The target is phosphinothricin acetyltransferase: MPLTIRSAGEADAAACAAVYRPYVLDTAITFESDPPSDAEMARRIAAAVRSHAWLVAEDDGEIIGYAYAGPFAARPAYRWSCEVSVYLAVGRRRTGAGRALYRSLLPRLIDRGYRVAVAKTTLPNEASMGLHAALGFQLVGVHRNIGWKNGDWHDVAITQLDLVTDSEPPVEPC

The starting binder is a nanobody, numbered sequentially along its chain: DVQLQESGGGLVQAGGSLRLSCAASGSLLDMVTVGWWRQAPGKEREFVARIFFGDHIKLADSVKGRFTISIDSAENTLALQMNRLKPEDTAVYYCFAYFNRDYWGQGTQVTVSS

Computed backbone of the complex, before any changes:
Amino acid sequence: MPLTIRSAGEADAAACAAVYRPYVLDTAITFESDPPSDAEMARRIAAAVRSHAWLVAEDDGEIIGYAYAGPFAARPAYRWSCEVSVYLAVGRRRTGAGRALYRSLLPRLIDRGYRVAVAKTTLPNEASMGLHAALGFQLVGVHRNIGWKNGDWHDVAITQLDLVTDSEPPVEPC
Amino acid sequence: DVQLQESGGGLVQAGGSLRLSCAASGSLLDMVTVGWWRQAPGKEREFVARIFFGDHIKLADSVKGRFTISIDSAENTLALQMNRLKPEDTAVYYCFAYFNRDYWGQGTQVTVSS
Repeated sequence: MPLTIRSAGEADAAACAAVYRPYVLDTAITFESDPPSDAEMARRIAAAVRSHAWLVAEDDGEIIGYAYAGPFAARPAYRWSCEVSVYLAVGRRRTGAGRALYRSLLPRLIDRGYRVAVAKTTLPNEASMGLHAALGFQLVGVHRNIGWKNGDWHDVAITQLDLVTDSEPPVEPC
Repeated sequence: DVQLQESGGGLVQAGGSLRLSCAASGSLLDMVTVGWWRQAPGKEREFVARIFFGDHIKLADSVKGRFTISIDSAENTLALQMNRLKPEDTAVYYCFAYFNRDYWGQGTQVTVSS
């Protein structure tokens, strides 16, 4: 089955929201408690496309996952660092879509001038940790009991990939 | 551990061409970065060309338009095609790969005579 990776647009918001909703409602994989509306998802997609990237994975015209990037943190010294995230439709995990999404997303961040990608993973999550490790992300550390959801405290692992291997001064992201 | 072995170096007249090859013990397409660096006598090792995630290519400004980098996935080899060689291209050329650590080849000498 051919898998297509492409940039997202506003029209993809409903499908992305549908992929995301079970994680919001049924897990601590995301710390959001209320699923975003299609309109809010469209705003998130537009913001990410403007400054970073948002990609969808399609299988026979069905969106089965997405990946996106945004700012790591607000202070100006962080402006070359991205936080990246991937979500796959339940039942479509372990099909290679997460790897394919990241392999397309990360070069786009390089092209825009970004130098570091950071991922946050609520533990335990062997699938997510394995995906990031397979792409060369390295564990920075674990925040213990950092979030409360669904009646429990949760740990979050922080992993990082250096997108470039030189020490040249950065240029402004575009 | 990934092992890298370069070949194809040698002596060539200015304006000539050489093709360097690097055989790898692990899949080059699965690396974060694969590429070529070089070191001239008395100088620091410098970047020449790289491929990020098997697809995204960068070349040093000094070699753009003259050098081409590619992966042969069937042979699992990384190639550097060097055209219009100049004496300043004289160096030891090192194959490089990165996944969770740096992997370097032993290097192959390229000498460009005037």

All structures and binding effects described here, however plausible, are computed predictions rather than measurements.

## Mutant 1: K58R

K58R, in the binder's CDR2, is evaluated for its effect on binding, and the predicted call is neutral. The substitution keeps a positive charge but exchanges an amine for a broader guanidinium group. Neither the mutant nor the starting design settles into a reliable pose, so there are no contacts to compare. The starting design remains the reference, the design on which the next mutant is built.

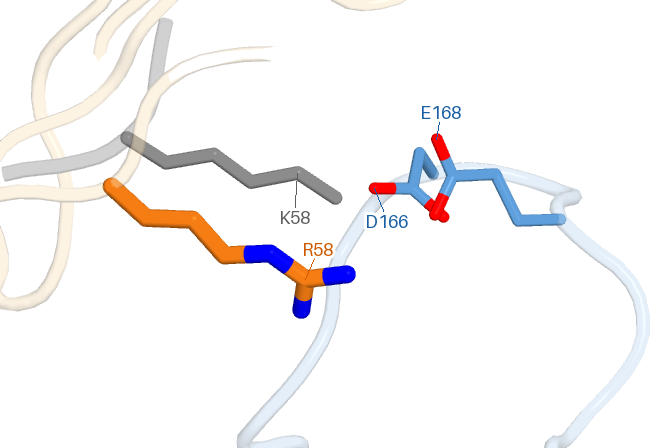
K58R beside target D166 and E168, with the old side chain gray, the new one orange and target residues blue. Dashes in these pictures mark polar contacts in a single prediction; a bond that most other predictions lack is treated as absent in the text.

## Mutant 2: L29D/R50E/F52H/F99Y

The predicted binding verdict for L29D/R50E/F52H/F99Y is that it worsens. Spread over all three CDRs, these substitutions make the binder more acidic and less hydrophobic. The model cannot place either version with confidence, so contacts offer no explanation, and the set is dropped.

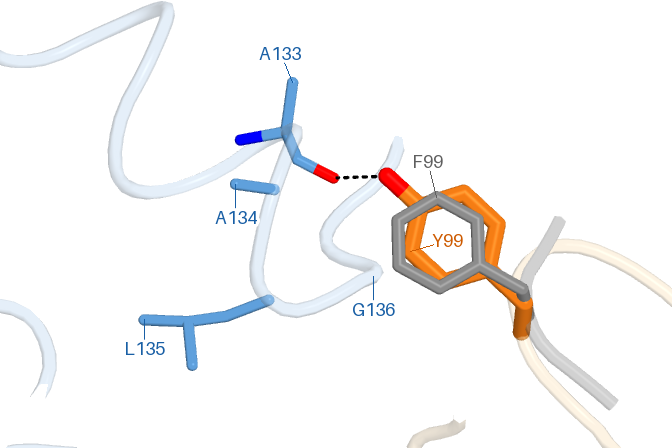
F99Y near target A133, A134, L135 and G136.

## Mutant 3: F52W

For the F52W mutant, we would expect weaker binding than the reference's. This CDR2 position stays aromatic but gains a larger ring system. With the pose still uncertain, the structure cannot say whether bulk is the problem. F52 stays.

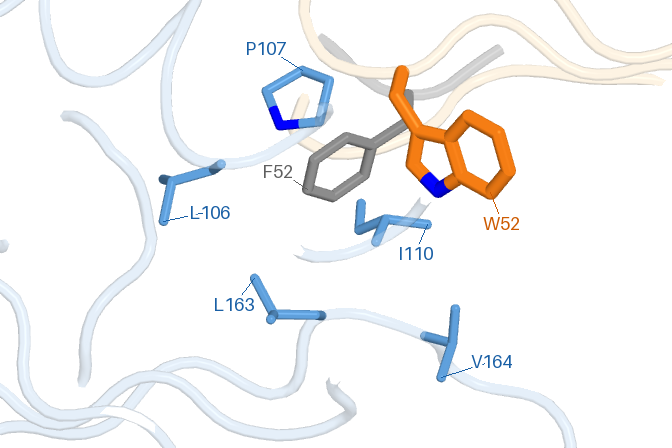
F52W near target L106, P107, I110, L163 and V164.

## Mutant 4: V32N/G54S

In simulations of the complex, V32N/G54S is predicted to bind less favorably than the reference. A small hydrophobic residue in CDR1 becomes polar, and CDR2 gives up a flexible glycine. Either could matter, but no dependable pose emerges to distinguish them, and neither is kept.

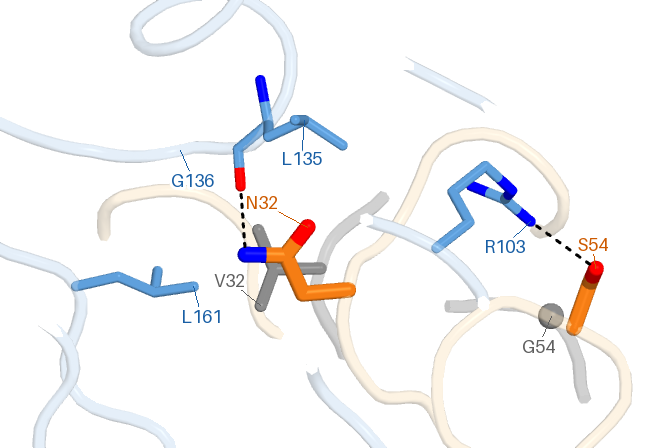
V32N/G54S with target R103, L135, G136 and L161.

## Mutant 5: L29I/D102Y

When L29I/D102Y is evaluated, the predicted call is strongly favorable. A well-defined complex appears for the first time. Binder Y102, in CDR3, hydrogen-bonds to target D162 and packs against T165, whereas I29 in CDR1 makes no consistent contact with the target.

The old aspartate would plausibly be repelled by D162, while tyrosine offers both a hydrogen-bond donor and a ring for packing. This points to D102Y as the likelier cause, although the pair is not separated and I29 could influence loop shape. Both substitutions enter the new reference.

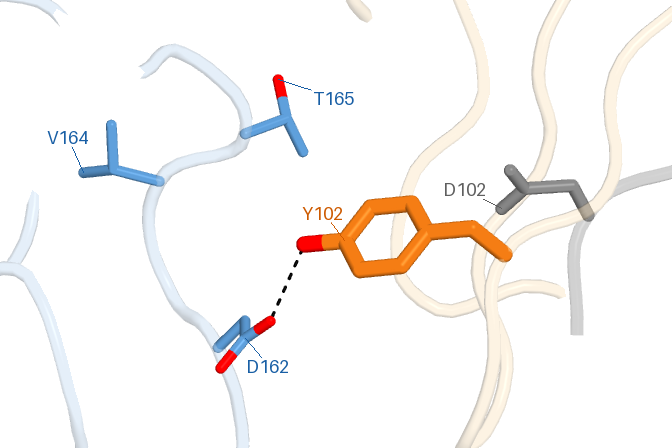
D102Y with target D162, V164 and T165.

## Mutant 6: F99Y

For F99Y in the binder, the computed verdict is much worse binding. In the reference, F99 of CDR3 lies against target A134 and G136; with tyrosine, the defined pose is lost. Alanine and glycine present a shallow surface that a plain ring can approach closely. The added hydroxyl may lack room there, or be buried without a partner. F99 is retained.

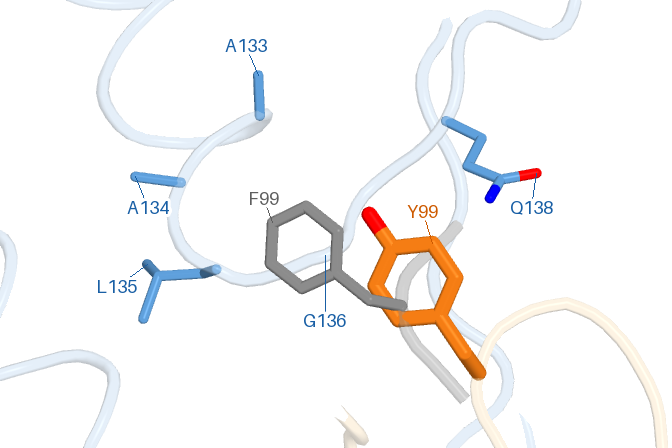
F99Y with target A133, A134, L135, G136 and Q138.

## Mutant 7: R50V

We would expect the R50V mutant to bind on par with the reference. Binder R50, in CDR2, only grazes target I110, and valine is just as marginal against V164. Binder T33 also loses its packing on target T165. Since so large a change in size and charge matters so little, position 50 appears to be peripheral. The reference is unchanged.

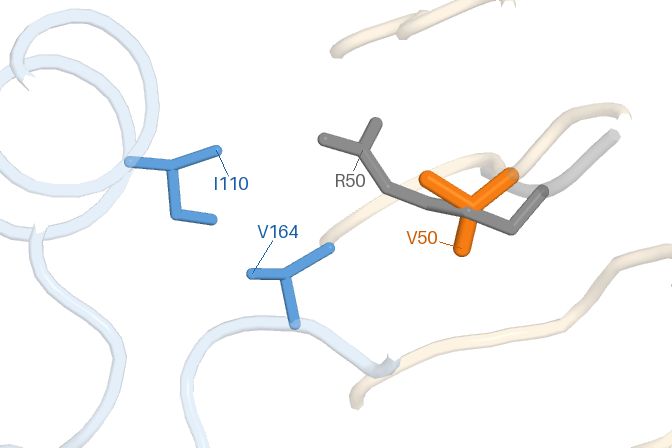
R50V with target I110 and V164.

## Mutant 8: V32F/R50S/F96W/N100M

In simulations, V32F/R50S/F96W/N100M is predicted to bind far less favorably than the reference, and its placement becomes uncertain. In the reference, binder V32 packs on target L161, F96 on T165 and N100 on Q138. Larger rings at 32 and 96 may crowd those contacts, and methionine removes an amide beside a polar partner. R50S is a weaker suspect, given the tolerance for valine there, but no substitution is isolated. All are discarded.

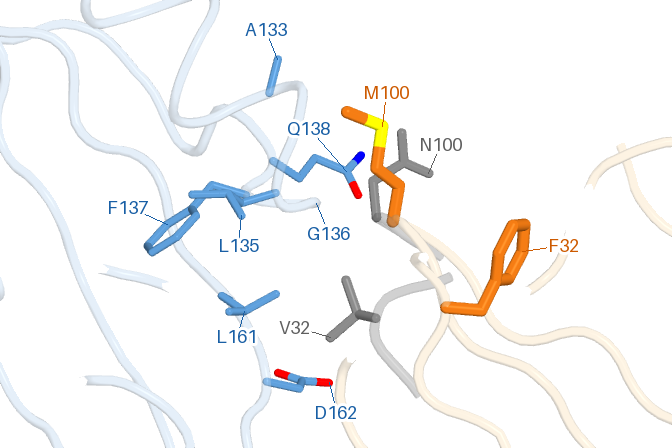
N100M and V32F with target L135, G136, F137, Q138 and L161.

## Mutant 9: F52H/N100H

F52H/N100H is assessed next, and the predicted call is strongly unfavorable. Binder F52 normally rests in a hydrophobic patch formed by target L106, P107, I110 and L163. Histidine is smaller and more polar, and probably covers this patch poorly. The other histidine replaces the amide next to target Q138 with a rigid ring and may share the blame. The mutant has no trustworthy pose and is set aside.

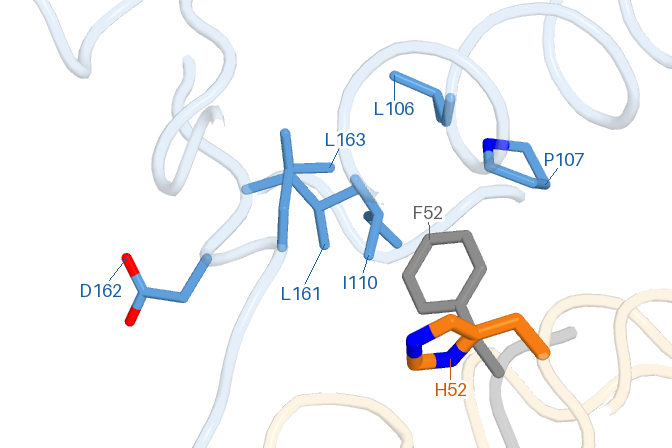
F52H with target L106, P107, I110 and L163.

## Mutant 10: F53L/F99N

The modelled verdict on F53L/F99N is that binding worsens sharply. In the reference, F53 of CDR2 packs against target R103, L106 and L135, and its backbone hydrogen-bonds to R103. Leucine could keep that backbone bond but lacks a flat aromatic face. Asparagine at 99 removes the nonpolar ring from target A134 and G136. Either loss might explain why the complex is no longer well defined, and both phenylalanines stay.

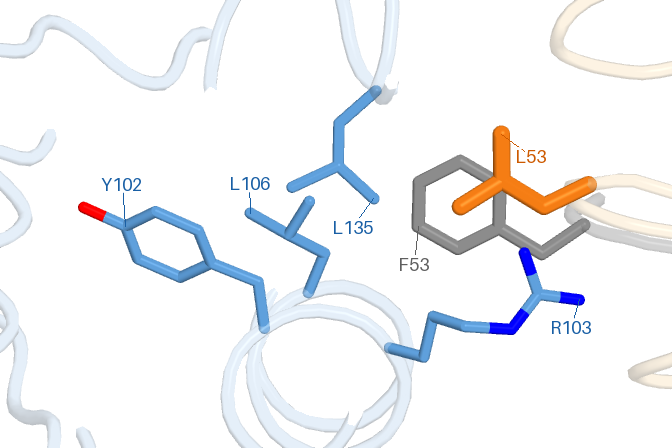
F53L with target Y102, R103, L106 and L135.

## Mutant 11: T33R/R50K/Y98S/Y102L

For T33R/R50K/Y98S/Y102L, we would expect much weaker binding than the reference's. In the reference, binder Y98 packs on target L161 and D162 and hydrogen-bonds to the D162 backbone. Serine is probably too short to do the same, and leucine cannot reproduce the hydrogen bond from binder Y102 to D162. T33R adds a long, charged side chain where threonine meets target T165, while R50K is conservative. No reliable pose remains to apportion the damage, and the set is rejected.

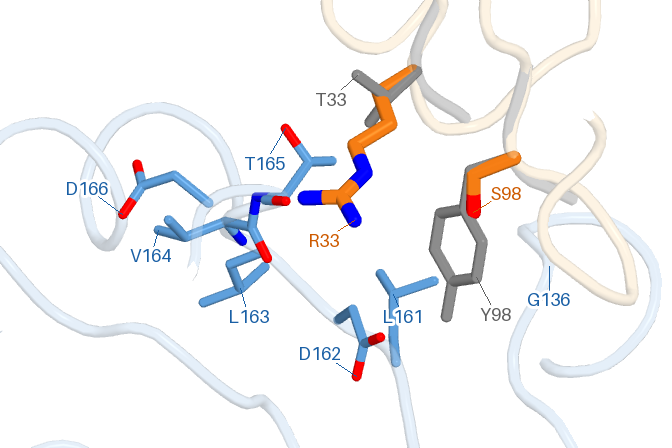
T33R and Y98S, laid onto the reference pose, with target L161, D162 and T165.

## Mutant 12: F53Y/Y102E

In the simulated complex, F53Y/Y102E is computed to bind less favorably than the reference. Here the pose survives. Binder Y53 keeps the contacts of phenylalanine and adds a hydrogen bond to the backbone of target L135. E102, however, loses the bond to target D162 and only brushes T165.

Binder Y98 picks up a further hydrogen bond to D162 and packing on T165 but leaves L161, while F52 loses target L163 and T33 loses T165. An acid near D162 is the likelier liability, echoing the starting aspartate, though the substitutions are not tested apart. The pair is not adopted.

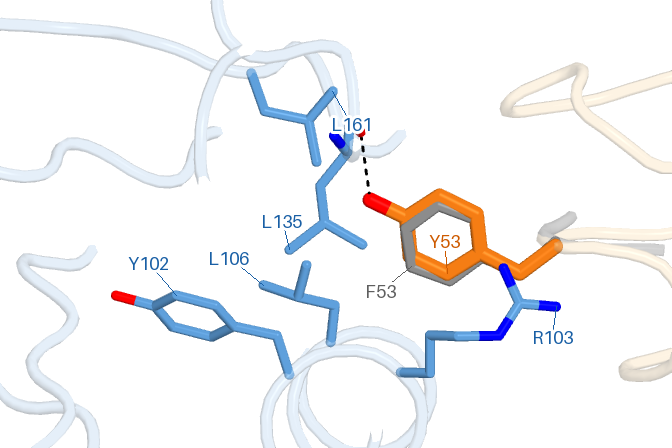
F53Y with target Y102, R103, L106, L135 and L161.

## Mutant 13: V32A/R50Y/Y98W/Y102T

On evaluation of V32A/R50Y/Y98W/Y102T, the predicted call is strongly unfavorable. Alanine offers less surface to target L161 than valine does. Tryptophan at 98 is bulkier and lacks the tyrosine hydroxyl, and threonine at 102 probably cannot reach target D162. R50Y adds a ring at a position that had little contact. The pose becomes unreliable, plausibly because the L161–D162 segment is disturbed from several sides, and the reference stands.

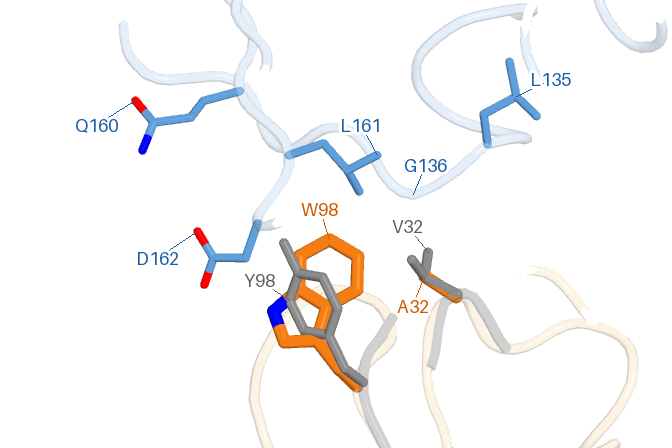
Y98W and V32A, laid onto the reference pose, with target G136, L161 and D162.

## Mutant 14: H56Y/F99K

The predicted verdict for H56Y/F99K is far worse binding. In the reference, H56 of CDR2 packs on target P107 and hydrogen-bonds to D111, a geometry that the longer tyrosine may not match. Lysine brings a flexible, charged chain to target A134 and G136, where even tyrosine fares badly. F99K could therefore explain the loss of a defined pose by itself, leaving the effect of H56Y unknown. Neither is carried forward.

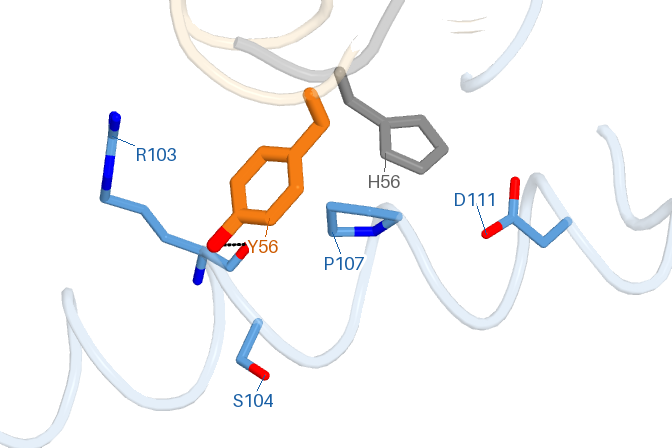
H56Y with target R103, S104, P107 and D111.

## Mutant 15: N100Q

For N100Q, we would expect stronger binding than the reference's. Asparagine at this CDR3 position simply packs against target Q138. Glutamine keeps that contact, adds packing on G136 and hydrogen-bonds to the F137 backbone, while its own main chain bonds to that of G136.

The extra methylene seems to bring the amide within reach of the target's backbone, an opportunity that the methionine and histidine tried earlier may be less able to use. Binder F53 loses its packing on target L135, but the mutant still becomes the reference.

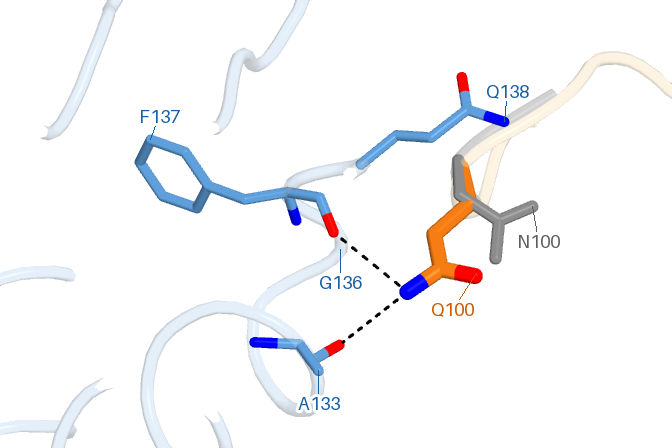
N100Q with target A133, G136, F137 and Q138.

## Mutant 16: R50N/F53Y/K58R/F96Q

In simulations, R50N/F53Y/K58R/F96Q is predicted to bind more favorably than the reference. Binder Y53 regains packing on target L135 and hydrogen-bonds to its backbone, though it no longer touches P107. K58 forms salt bridges with target D166 and E168; arginine keeps the one to D166 and also packs against I110 and V164.

N50 and Q96 make no persistent contact, giving up the light touch of R50 on target I110 and T165 and the packing of F96 on T165. The binder's framework now contributes, with W37 packing on target T165 and S167 and the F47 backbone bonding to S167. Q100 loses its main-chain bond to G136.

The smaller residues at 50 and 96 may let the framework approach, but the gain belongs to the whole set, which is carried into the new reference.

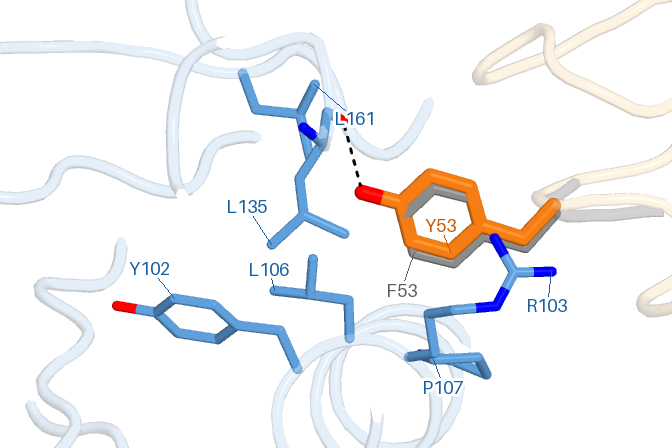
F53Y with target R103, L106, P107, L135 and L161.

## Mutant 17: V32L

V32L is evaluated against this reference, and the predicted call is strongly unfavorable. Binder V32 fits against target G136 and L161, and with leucine the model can no longer place the binder reliably. Both residues are hydrophobic, so shape is the probable cause: leucine is longer and branches farther from the backbone. A snug site would also fit the poorer results of the mutants containing phenylalanine, alanine or asparagine here, although those carry other substitutions. V32 is kept.

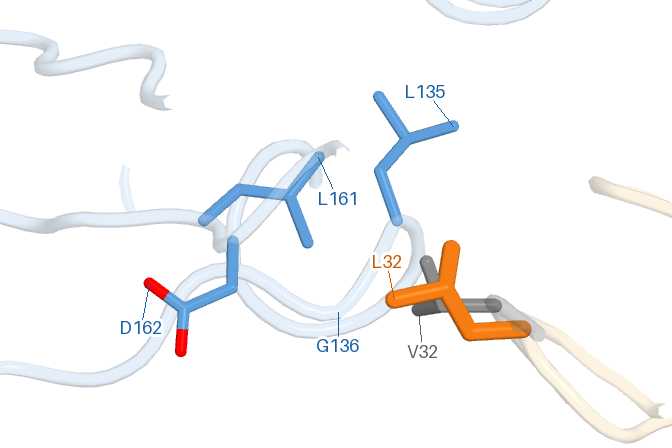
V32L with target L135, G136, L161 and D162.

## The resulting design and its interface

The best design overall is mutant 16, which carries L29I/R50N/F53Y/K58R/F96Q/N100Q/D102Y. It has a confidently modelled interface and is predicted to bind far better than the starting nanobody.

Its sequence is: DVQLQESGGGLVQAGGSLRLSCAASGSLIDMVTVGWWRQAPGKEREFVANIFYGDHIRLADSVKGRFTISIDSAENTLALQMNRLKPEDTAVYYCQAYFQRYYWGQGTQVTVSS

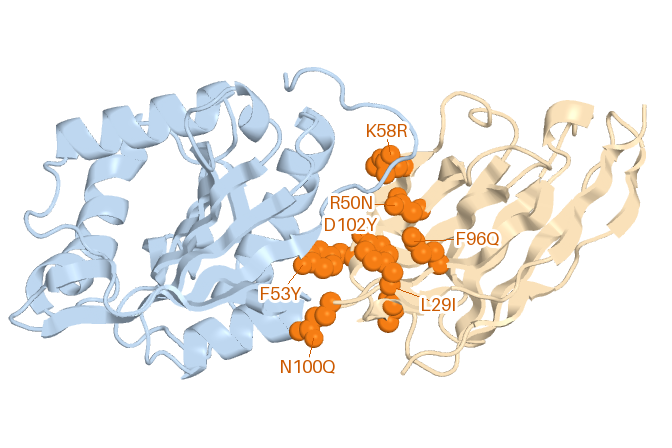
The final complex, with the target pale blue, the binder pale orange and side chains that differ from the start as orange spheres.

The predictions favor a binder that covers the target's nonpolar surface with closely fitted side chains. In CDR2, phenylalanine at 52 lies on target L106, P107, I110 and L163, and an aromatic ring at 53 meets R103, L106 and L135, with tyrosine adding a bond to the target backbone. A compact valine at 32 suits target G136 and L161, and a plain phenylalanine at 99 suits A134 and G136.

Around this core, the models favor polar groups with the right reach. Binder Y98 and Y102 bond to target D162, Q100 to the F137 backbone and H56 to D111, while a positive charge at 58 pairs with D166. Framework residues W37 and F47 rest against target T165 to S167, and position 50 has room for variation.

The predictions argue most directly against enlarging the binder's V32 or adding a hydroxyl to F99. Less directly, since the evidence comes from combined substitutions, they disfavor an acid at 102, a polar residue at 52 and the loss of the tyrosines that engage target D162.